Designing an antibody against an XRE family regulator

An aspartate in a loop just beyond a helix stands out in this site, its negative charge facing arginines of the starting antibody. It belongs to the target, a DNA-binding XRE family transcriptional regulator from Flavobacteriaceae, of which the sequence below may be a single domain. The binder is an antibody Fv, made of paired heavy-chain and light-chain variable domains. Every structure and every effect on binding described here is predicted by computation rather than measured.

Target sequence: MEILRLKDILKSKGITGKDLAEKVDVTPASISNIVQGNSFPKPELLLKISDVLDVDVRELFFPTKDFTPLNGFIEINNEVHRVKSLDDLKRIINIISPTK

Starting antibody: VH: QVQLQQSGPELVRPGASVKMSCKASGYSYRRFKAHWVKQRPGQALEWIGMIRRLLNDITLNQKFRGKATLNVDKSSNTAYMQLSSLTSEDSAVYYCARLNIDRHYWGQGTTLTVSS VL: DIQMTQSPASLSASVGETVTITCRASENIGSNVTWYQQKQGKSPQLLVYNAKNLGEGVPSRFSGSGSGTQFSLKINSLQPEDFGGYFCQHDKGNTYTFGGGTKLEVK

Modelled complex:
Amino acid sequence: MEILRLKDILKSKGITGKDLAEKVDVTPASISNIVQGNSFPKPELLLKISDVLDVDVRELFFPTKDFTPLNGFIEINNEVHRVKSLDDLKRIINIISPTK
Amino acid sequence: QVQLQQSGPELVRPGASVKMSCKASGYSYRRFKAHWVKQRPGQALEWIGMIRRLLNDITLNQKFRGKATLNVDKSSNTAYMQLSSLTSEDSAVYYCARLNIDRHYWGQGTTLTVSS
Amino acid sequence: DIQMTQSPASLSASVGETVTITCRASENIGSNVTWYQQKQGKSPQLLVYNAKNLGEGVPSRFSGSGSGTQFSLKINSLQPEDFGGYFCQHDKGNTYTFGGGTKLEVK
């Protein structure tokens, strides 16, 4: 049904679907149908929406894979710290800058 | 972070042409977009046009058709504007800019003086 | 072509006063108005986008309003750094036209 996260992006930018329609030169009904998942934009319109909203085309889509949580390593003073969560990051920040 | 660095000032004679550059850093060439804006001393901003790589399109203000030519070189991430058949009316500061909905980036401006 | 008529062209005010600058579009442009500040010798800077949304880092004493054909920029309690140039601009239909500008000067 909904493939694009356009509703969320418009909300975060403080822009209505009507405003977007005027910027990309289509009807408000066209944008409404796209937002609701009743239609999908042609490639050119998709790229115009991406450009106008200043978001990468990938960011227009809901993810279809599970995100791997944070997974990586940070080296501090020649010690490697594994990072697998936000709590791991907070712990490492406290090592570097105690009190925060 | 996005930065736009424009070429230096130009002093040219009437009837000549001039080519200005705007080099972008801080984003990929595929998303390169540049607006060009003219401002005569003490006067309003005038939009000249826009070139964008993502859609491979150029939009010019009707007033500047035949006067301004916009190009972009993807290998150097640099936009160019050429102004032809220069007159004293073309003496101005010319800005390049990236004008997104909620974030704008402006170059420092290029001063053009057309003098005999 | 969509014309943007800005007024006043010049405005004198004192620190602490509240001022309003207006812009009129020749046709309905919804909320597709951007407001800029330009200090002398400097590039323009974003103040308000989409008629009423403050740009990042813009003080809350600035506010934009309007839709359709009439738009306003209001500056509450002017500060010394607020004197300079102000411009409106439309971005409807992937074209961009600036208003004539307003020079805000200290009285």
């Amino acid at each position: 049904m909904e493939i694009l996260r356009l509703k969320d992006i418009l909300k975060s930018k403080g822009i209505t679907g009507k405003d977007l329609a005027e910027k990309v030169d289509v009807t408000p009904a066209s944008i409404s149908n796209i937002v609701q998942g009743n239609s999908f934009p042609k490639p050119e319109l998709l790229l115009k929406i991406s450009d106008v909203l200043d978001v990468d085309v990938r960011e227009l889509f809901f993810p279809t894979k599970d995100f791997t949580p944070l997974n990586g390593f940070i080296e501090i003073n020649n010690e490697v710290h594994r990072v697998k969560s936000l709590d791991d990051l907070k712990r490492i920040i406290n090592i570097i800058s105690p009190t925060k | 972070q996005v930065q736009l660095q424009q070429s230096g000032p130009e002093l040219v004679r009437p009837g000549a042409s001039v080519k200005m550059s705007c080099k972008a850093s801080g984003y990929s060439y595929r998303r390169f977009k540049a607006h060009w804006v003219k401002q005569r001393p003490g006067q309003a901003l005038e939009w000249i046009g826009m070139i964008r790589r993502l859609l491979n399109d150029i939009t010019l203000n009707q007033k500047f058709r035949g006067k301004a030519t916009l190009n972009v070189d993807k290998s150097s991430n640099t936009a160019y504007m050429q102004l032809s058949s220069l007159t004293s009316e073309d003496s101005a500061v010319y800005y390049c800019a990236r004008l997104n909905i909620d974030r704008h980036y402006w170059g420092q401006g290029t001063t053009l003086t057309v003098s005999s | 072509d969509i014309q943007m008529t800005q007024s006043p062209a010049s405005l004198s005010a004192s620190v602490g006063e509240t001022v309003t600058i207006t812009c009129r579009a020749s046709e309905n442009i919804g909320s597709n108005v951007t407001w800029y500040q330009q200090k002398q010798g400097k590039s323009p800077q974003l103040l308000v986008y989409n008629a009423k949304n403050l740009g990042e880092g813009v003080p809350s004493r600035f506010s934009g309003s309007g839709s359709g054909t009439q738009f306003s920029l209001k500056i509450n309690s002017l500060q010394p750094e607020d004197f300079g140039g102000y411009f409106c601009q439309h971005d409807k239909g992937n074209t961009y036209t600036f208003g004539g500008g307003t020079k805000l000067e200290v009285k």

Residues are numbered sequentially along each chain, not by an antibody convention. That aspartate is target D54. At the start, the heavy-chain loops meet it and the helix bearing target L47, K48 and D51, and also reach target K13 and I15. The light-chain loops face another helix, bearing target D19, E22 and K23. Each trial mutates the running best, initially the starting antibody, and is compared with it.

Trial 1. Light-chain G93A, in CDR-L3, is predicted to be tolerated. The glycine forms a backbone-to-backbone hydrogen bond with target E22, which alanine keeps while resting its methyl group against target D25. Light-chain G30, S31 and K92 gain contacts with the same helix, but heavy-chain D102 stops lying against target K13. These shifts bring no clear net benefit, and the starting antibody remains the running best.

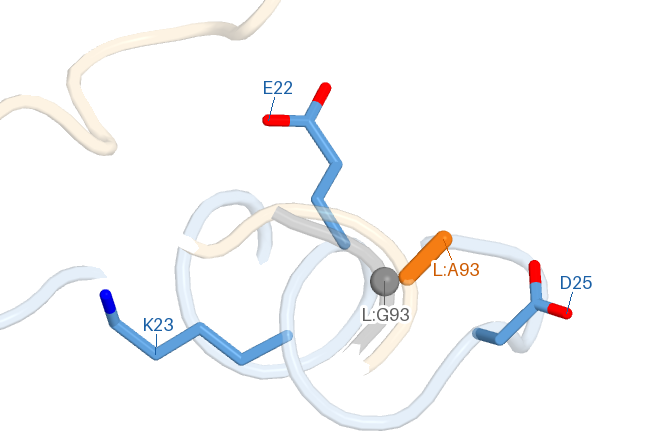
Light-chain G93A near target E22, K23 and D25, with the old side chain in gray, the new one in orange and target residues in blue. Dashes in these pictures mark polar contacts in a single prediction; some don't hold up in repeat predictions, and the text doesn't count them.

Trial 2. Heavy-chain N100R, in CDR-H3, is predicted to be damaging. Asparagine touches target D54 and hydrogen-bonds to it; arginine keeps touching it and forms a salt bridge instead. That looks attractive, but heavy-chain R31 and R98 already pair with this aspartate, so another long, positive side chain may crowd them. The mutation is dropped.

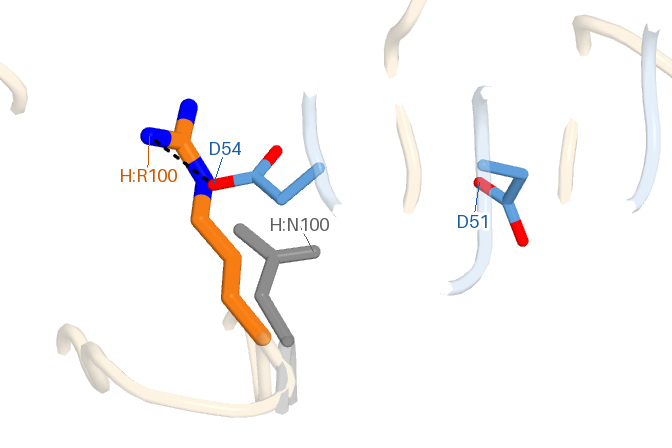
Heavy-chain N100R with target D51 and D54.

Trial 3. In CDR-H2, heavy-chain L54W is predicted to be damaging. Leucine sits against target L47, a natural hydrophobic pairing, whereas tryptophan lies against the charged target D51. Heavy-chain R31 switches its salt bridge from target D54 to D56, and heavy-chain R52 ends up near the like-charged target K48. The large ring seems to disturb its neighbors more than a new contact between light-chain K92 and target E22 can repay. Leucine stays.

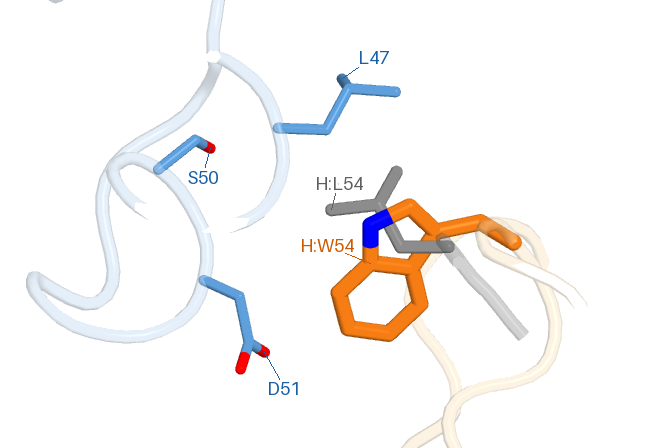
Heavy-chain L54W with target L47, S50 and D51.

Trial 4. Heavy-chain I101L, in CDR-H3, is predicted to be advantageous. Isoleucine contacts target I15, K23, V52 and L53. Leucine keeps I15 and L53, leaves the others and reaches target K13. Meanwhile, heavy-chain L55 meets target E44, and light-chain G30 and S31 gain backbone hydrogen bonds to target E22 and D19. Leucine is the same size as isoleucine but branches farther from the backbone, which may seat it better in this greasy patch. This design becomes the running best.

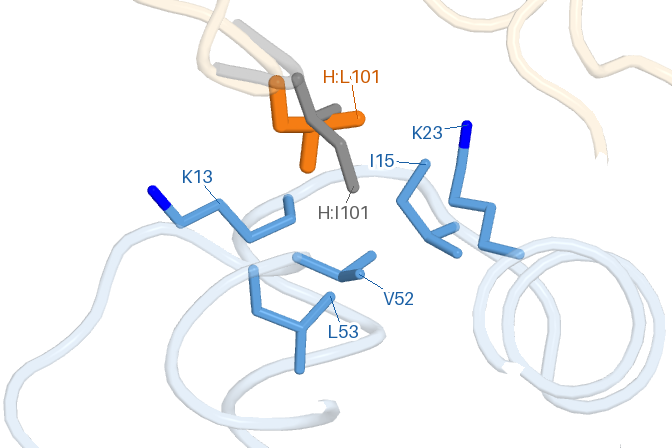
Heavy-chain I101L among target K13, I15, K23, V52 and L53.

Trial 5. Light-chain S31H, in CDR-L1, is predicted to be tolerated. Serine has a backbone hydrogen bond with target D19; histidine both hydrogen-bonds to that aspartate and lies against it. Heavy-chain R103 also picks up a hydrogen bond to the backbone of target D54. The extra contact makes no clear difference, and the running best is unchanged.

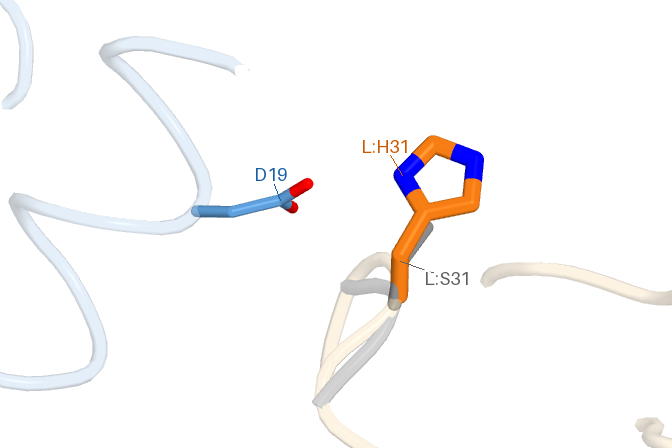
Light-chain S31H beside target D19.

Trial 6. Together, heavy-chain L101Y and light-chain G93N are predicted to be damaging. Tyrosine retains the leucine's contacts, reaches target K23 and hydrogen-bonds to the backbone of target K13. Light-chain Y49 loses its own bond to that backbone, and light-chain N50 leaves target I15 and D19 for the backbone of G14. The new asparagine keeps the glycine's backbone bond with target E22 and touches D25. The tyrosine may be displacing its light-chain neighbors, but neither mutation is tested alone. Both are discarded.

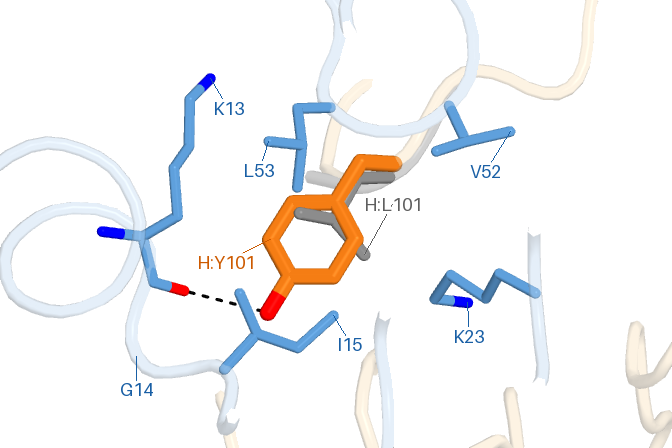
Heavy-chain L101Y among target K13, G14, I15, K23, V52 and L53.

Trial 7. Light-chain N32K and N50R, in CDR-L1 and CDR-L2, are predicted to be severely damaging as a pair. Light-chain N32 hydrogen-bonds to target E22 and K23, while light-chain N50 touches target I15 and hydrogen-bonds to D19. Both replacements form salt bridges with target D19, and the lysine also pairs with E22. However, the bond to target K23 and the contact with I15 vanish, the arginine sits near K23's positive charge, and heavy-chain L101 loses touch with target K13. A surface of mixed charge probably suits neutral polar groups better. Neither mutation is kept.

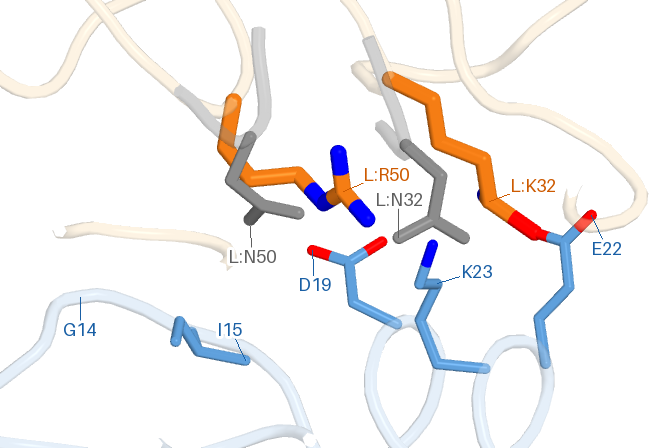
Light-chain N32K and N50R with target G14, I15, D19, E22 and K23.

Trial 8. On its own, light-chain N32H is predicted to be advantageous. Histidine preserves the hydrogen bonds to target E22 and K23 and extends the close contact from K23 alone to D19 and E22. Its usually neutral ring can both donate and accept hydrogen bonds, which plausibly suits adjacent acidic and basic residues. Farther off, heavy-chain R31 gains hydrogen bonds to target S50 and the V55 backbone, while heavy-chain R103 approaches the like-charged target K13. The contacts that heavy-chain L55 and light-chain G30 and S31 gained in trial 4 fade. The running best now carries heavy-chain I101L and light-chain N32H.

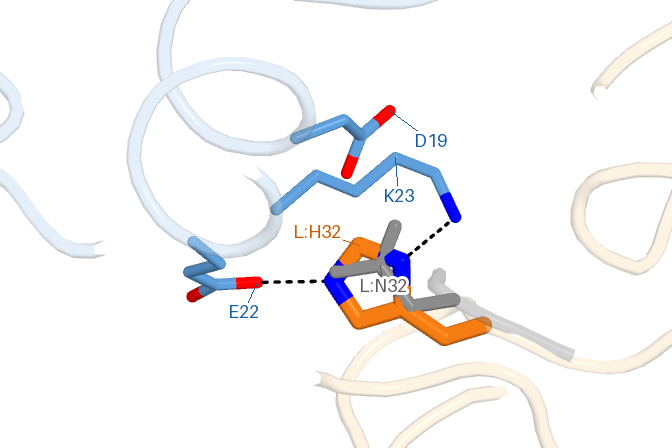
Light-chain N32H with target D19, E22 and K23.

Trial 9. Heavy-chain L55F, in CDR-H2, is predicted to be tolerated. Phenylalanine rests against target L47 and K48 just as leucine does. Either hydrophobic side chain can apparently cover the target leucine and the hydrocarbon stem of the lysine. With nothing clearly gained, the mutation is not carried forward.

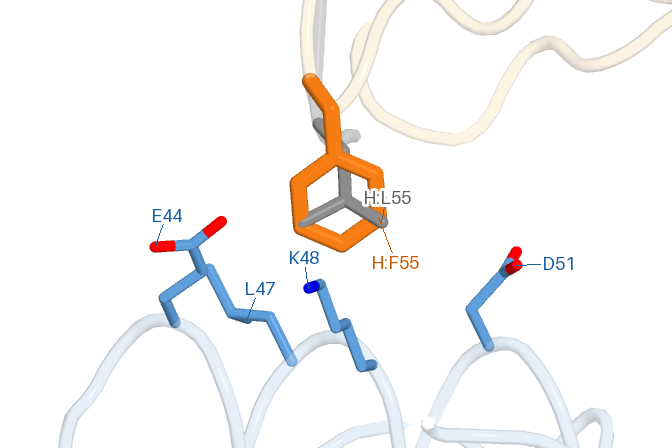
Heavy-chain L55F near target E44, L47, K48 and D51.

Trial 10. In CDR-L3, light-chain T95W is predicted to be tolerated. Neither threonine nor tryptophan makes a lasting contact with the target, so the added bulk presumably has nothing to grip. The running best keeps its threonine.

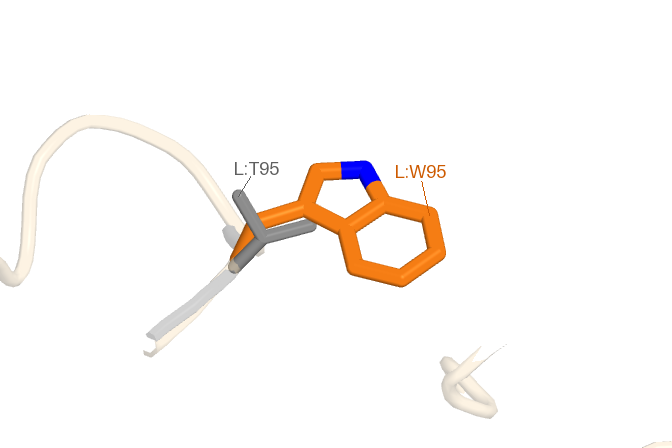
Light-chain T95W, with no target residue close enough to be drawn.

Trial 11. Next door, light-chain Y96W is predicted to be tolerated. Both aromatic side chains stay clear of the target. Heavy-chain R103 loses its hydrogen bond to the backbone of target D54 without evident cost, which suggests that this bond contributes little. Tyrosine is retained.

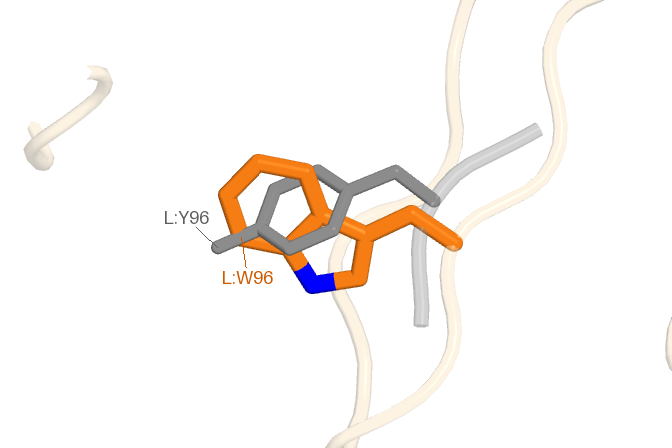
Light-chain Y96W, with no target residue near enough to appear.

Trial 12. Light-chain D91G, also in CDR-L3, is predicted to be tolerated. The aspartate's salt bridge with target K23 gives way to a hydrogen bond from that lysine to the glycine backbone. The new bond may compensate, or the salt bridge may be worth little once the cost of stripping water from its charges is paid. The running best is unchanged.

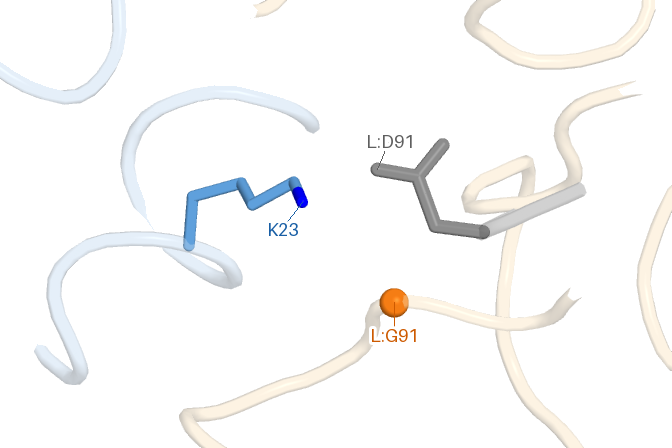
Light-chain D91G beside target K23.

Trial 13. Combining heavy-chain R98E and R103G, both in CDR-H3, is predicted to be heavily damaging. Each arginine forms a salt bridge with target D54, and heavy-chain R103 also bonds to its backbone. The glutamate makes no stable target contact, and the glycine only grazes D54. Heavy-chain N100 loses its hydrogen bond to that aspartate, and heavy-chain R31 loses those to target S50 and V55. Replacing positive charge with negative around an acidic residue is a likely cause, though the blame cannot be divided between the mutations. Both arginines stay.

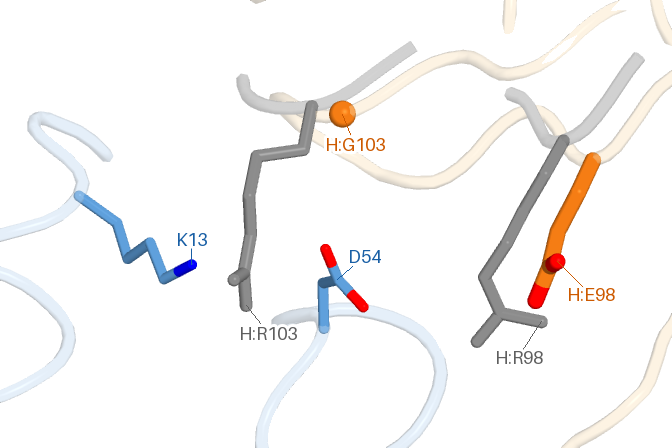
Heavy-chain R98E and R103G with target K13 and D54.

Trial 14. Heavy-chain L55E with heavy-chain R103H is predicted to be very damaging. Glutamate abandons the leucine's contacts with target L47 and K48 and forms no salt bridge with the lysine. Histidine, shorter than arginine and mostly uncharged, gives up the bonds to target D54 and scarcely reaches it. Lost hydrophobic cover, lost charge pairing or both could be responsible, and the pair is set aside.

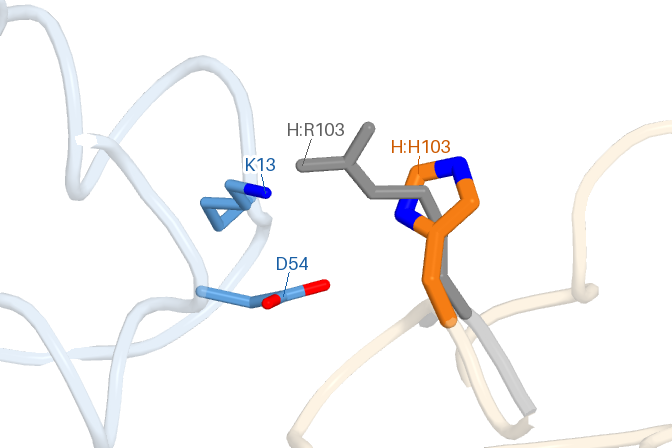
Heavy-chain R103H with target K13 and D54.

Trial 15. Heavy-chain R52Y, in CDR-H2, is predicted to be strongly damaging. Arginine forms a salt bridge with target D51, while tyrosine merely leans against it. Heavy-chain N100 gains hydrogen bonds to target D51, but heavy-chain R31 loses its links to target S50, D54 and V55. Because this is a single mutation, it makes a good case for keeping the arginine, which seems both to match the charge and to help hold its neighbors in place.

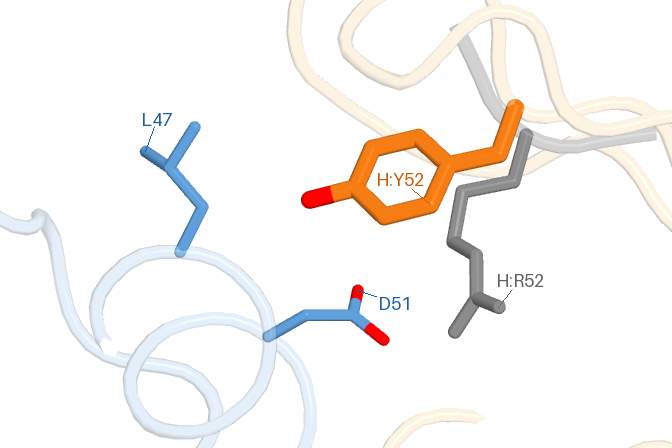
Heavy-chain R52Y with target L47 and D51.

Trial 16. Heavy-chain L101K together with light-chain N50R is predicted to be severely damaging. In the running best, both original residues touch target I15, with the leucine also against target K13 and the asparagine bonded to D19. The mutant yields no reliable model of the complex, so its contacts cannot be read. Positive charges may be unwelcome on a hydrophobic patch flanked by lysines, but that is an inference from chemistry alone. Neither mutation is adopted.

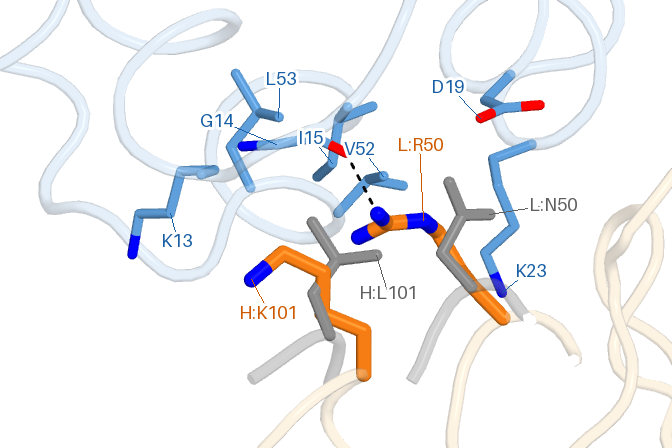
Heavy-chain L101K and light-chain N50R with target K13, G14, I15, D19, K23, V52 and L53.

Trial 17. Heavy-chain N100A together with light-chain S31H is predicted to be advantageous. Alanine gives up the asparagine's hydrogen bond to target D54 but still touches it. Serine by now only brushes target D19, whereas histidine lies against it and hydrogen-bonds to it. A small side chain near target D54 may ease crowding, consistent with trial 2. The histidine alone made no clear difference in trial 5, but that was before light-chain N32H, so neither mutation can take sole credit. Both enter the running best.

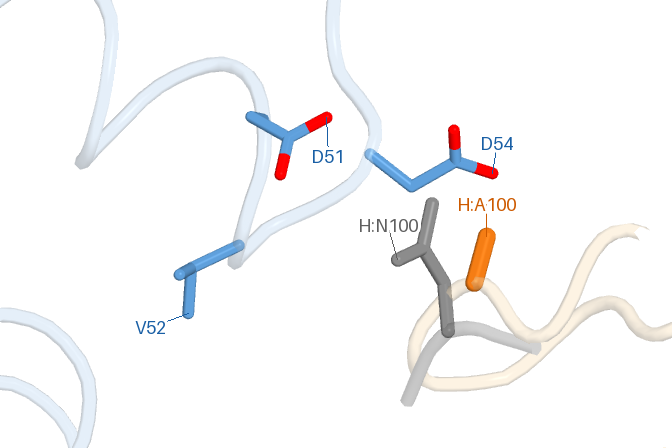
Heavy-chain N100A with target D51, V52 and D54.

The best design overall carries heavy-chain N100A and I101L with light-chain S31H and N32H. It is predicted to be far better than the starting antibody, and its interface is modelled with confidence.

Final antibody: VH: QVQLQQSGPELVRPGASVKMSCKASGYSYRRFKAHWVKQRPGQALEWIGMIRRLLNDITLNQKFRGKATLNVDKSSNTAYMQLSSLTSEDSAVYYCARLALDRHYWGQGTTLTVSS VL: DIQMTQSPASLSASVGETVTITCRASENIGHHVTWYQQKQGKSPQLLVYNAKNLGEGVPSRFSGSGSGTQFSLKINSLQPEDFGGYFCQHDKGNTYTFGGGTKLEVK

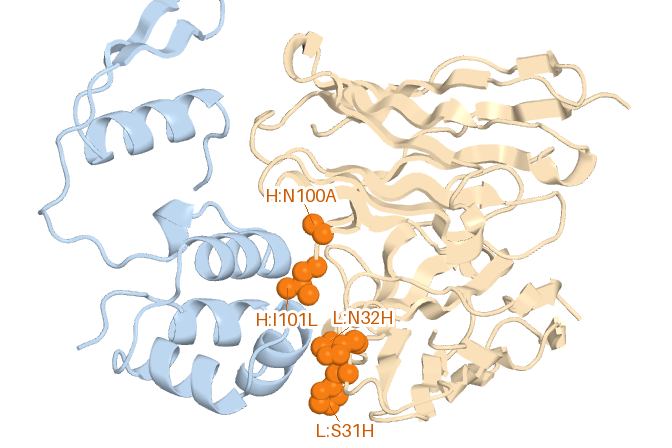
The whole final complex, with the target in pale blue, the binder in pale orange and the side chains that differ from the start as orange spheres.

Against target D51 and D54, the predictions favor keeping the positive side chains of heavy-chain R31, K33, R52 and R98, with the most direct evidence for R52. Heavy-chain R103 is also safer kept, although it is only ever changed alongside another residue and is not a steady contact in the final model. At heavy-chain position 100, they favor a small side chain over a further arginine.

The hydrophobic patches call for a good fit more than for bulk. The predictions favor leucine at heavy-chain 101, against target K13, I15 and L53, and leucine over tryptophan at heavy-chain 54, against target L47. Heavy-chain 55 accepts leucine or phenylalanine.

Along target D19, E22 and K23, they favor neutral hydrogen-bonding side chains: histidine at light-chain 32, histidine or serine at 31, and the original asparagine at 50. The mutations tried at light-chain 91, 93, 95 and 96 offer no clear gain. Avoid stripping positive charge from around the target's D51 and D54, and be wary of new charges at heavy-chain 55 and 101 or light-chain 32 and 50, each seen only in paired mutations that fare poorly. Here, an extra salt bridge is no guarantee of better predicted binding.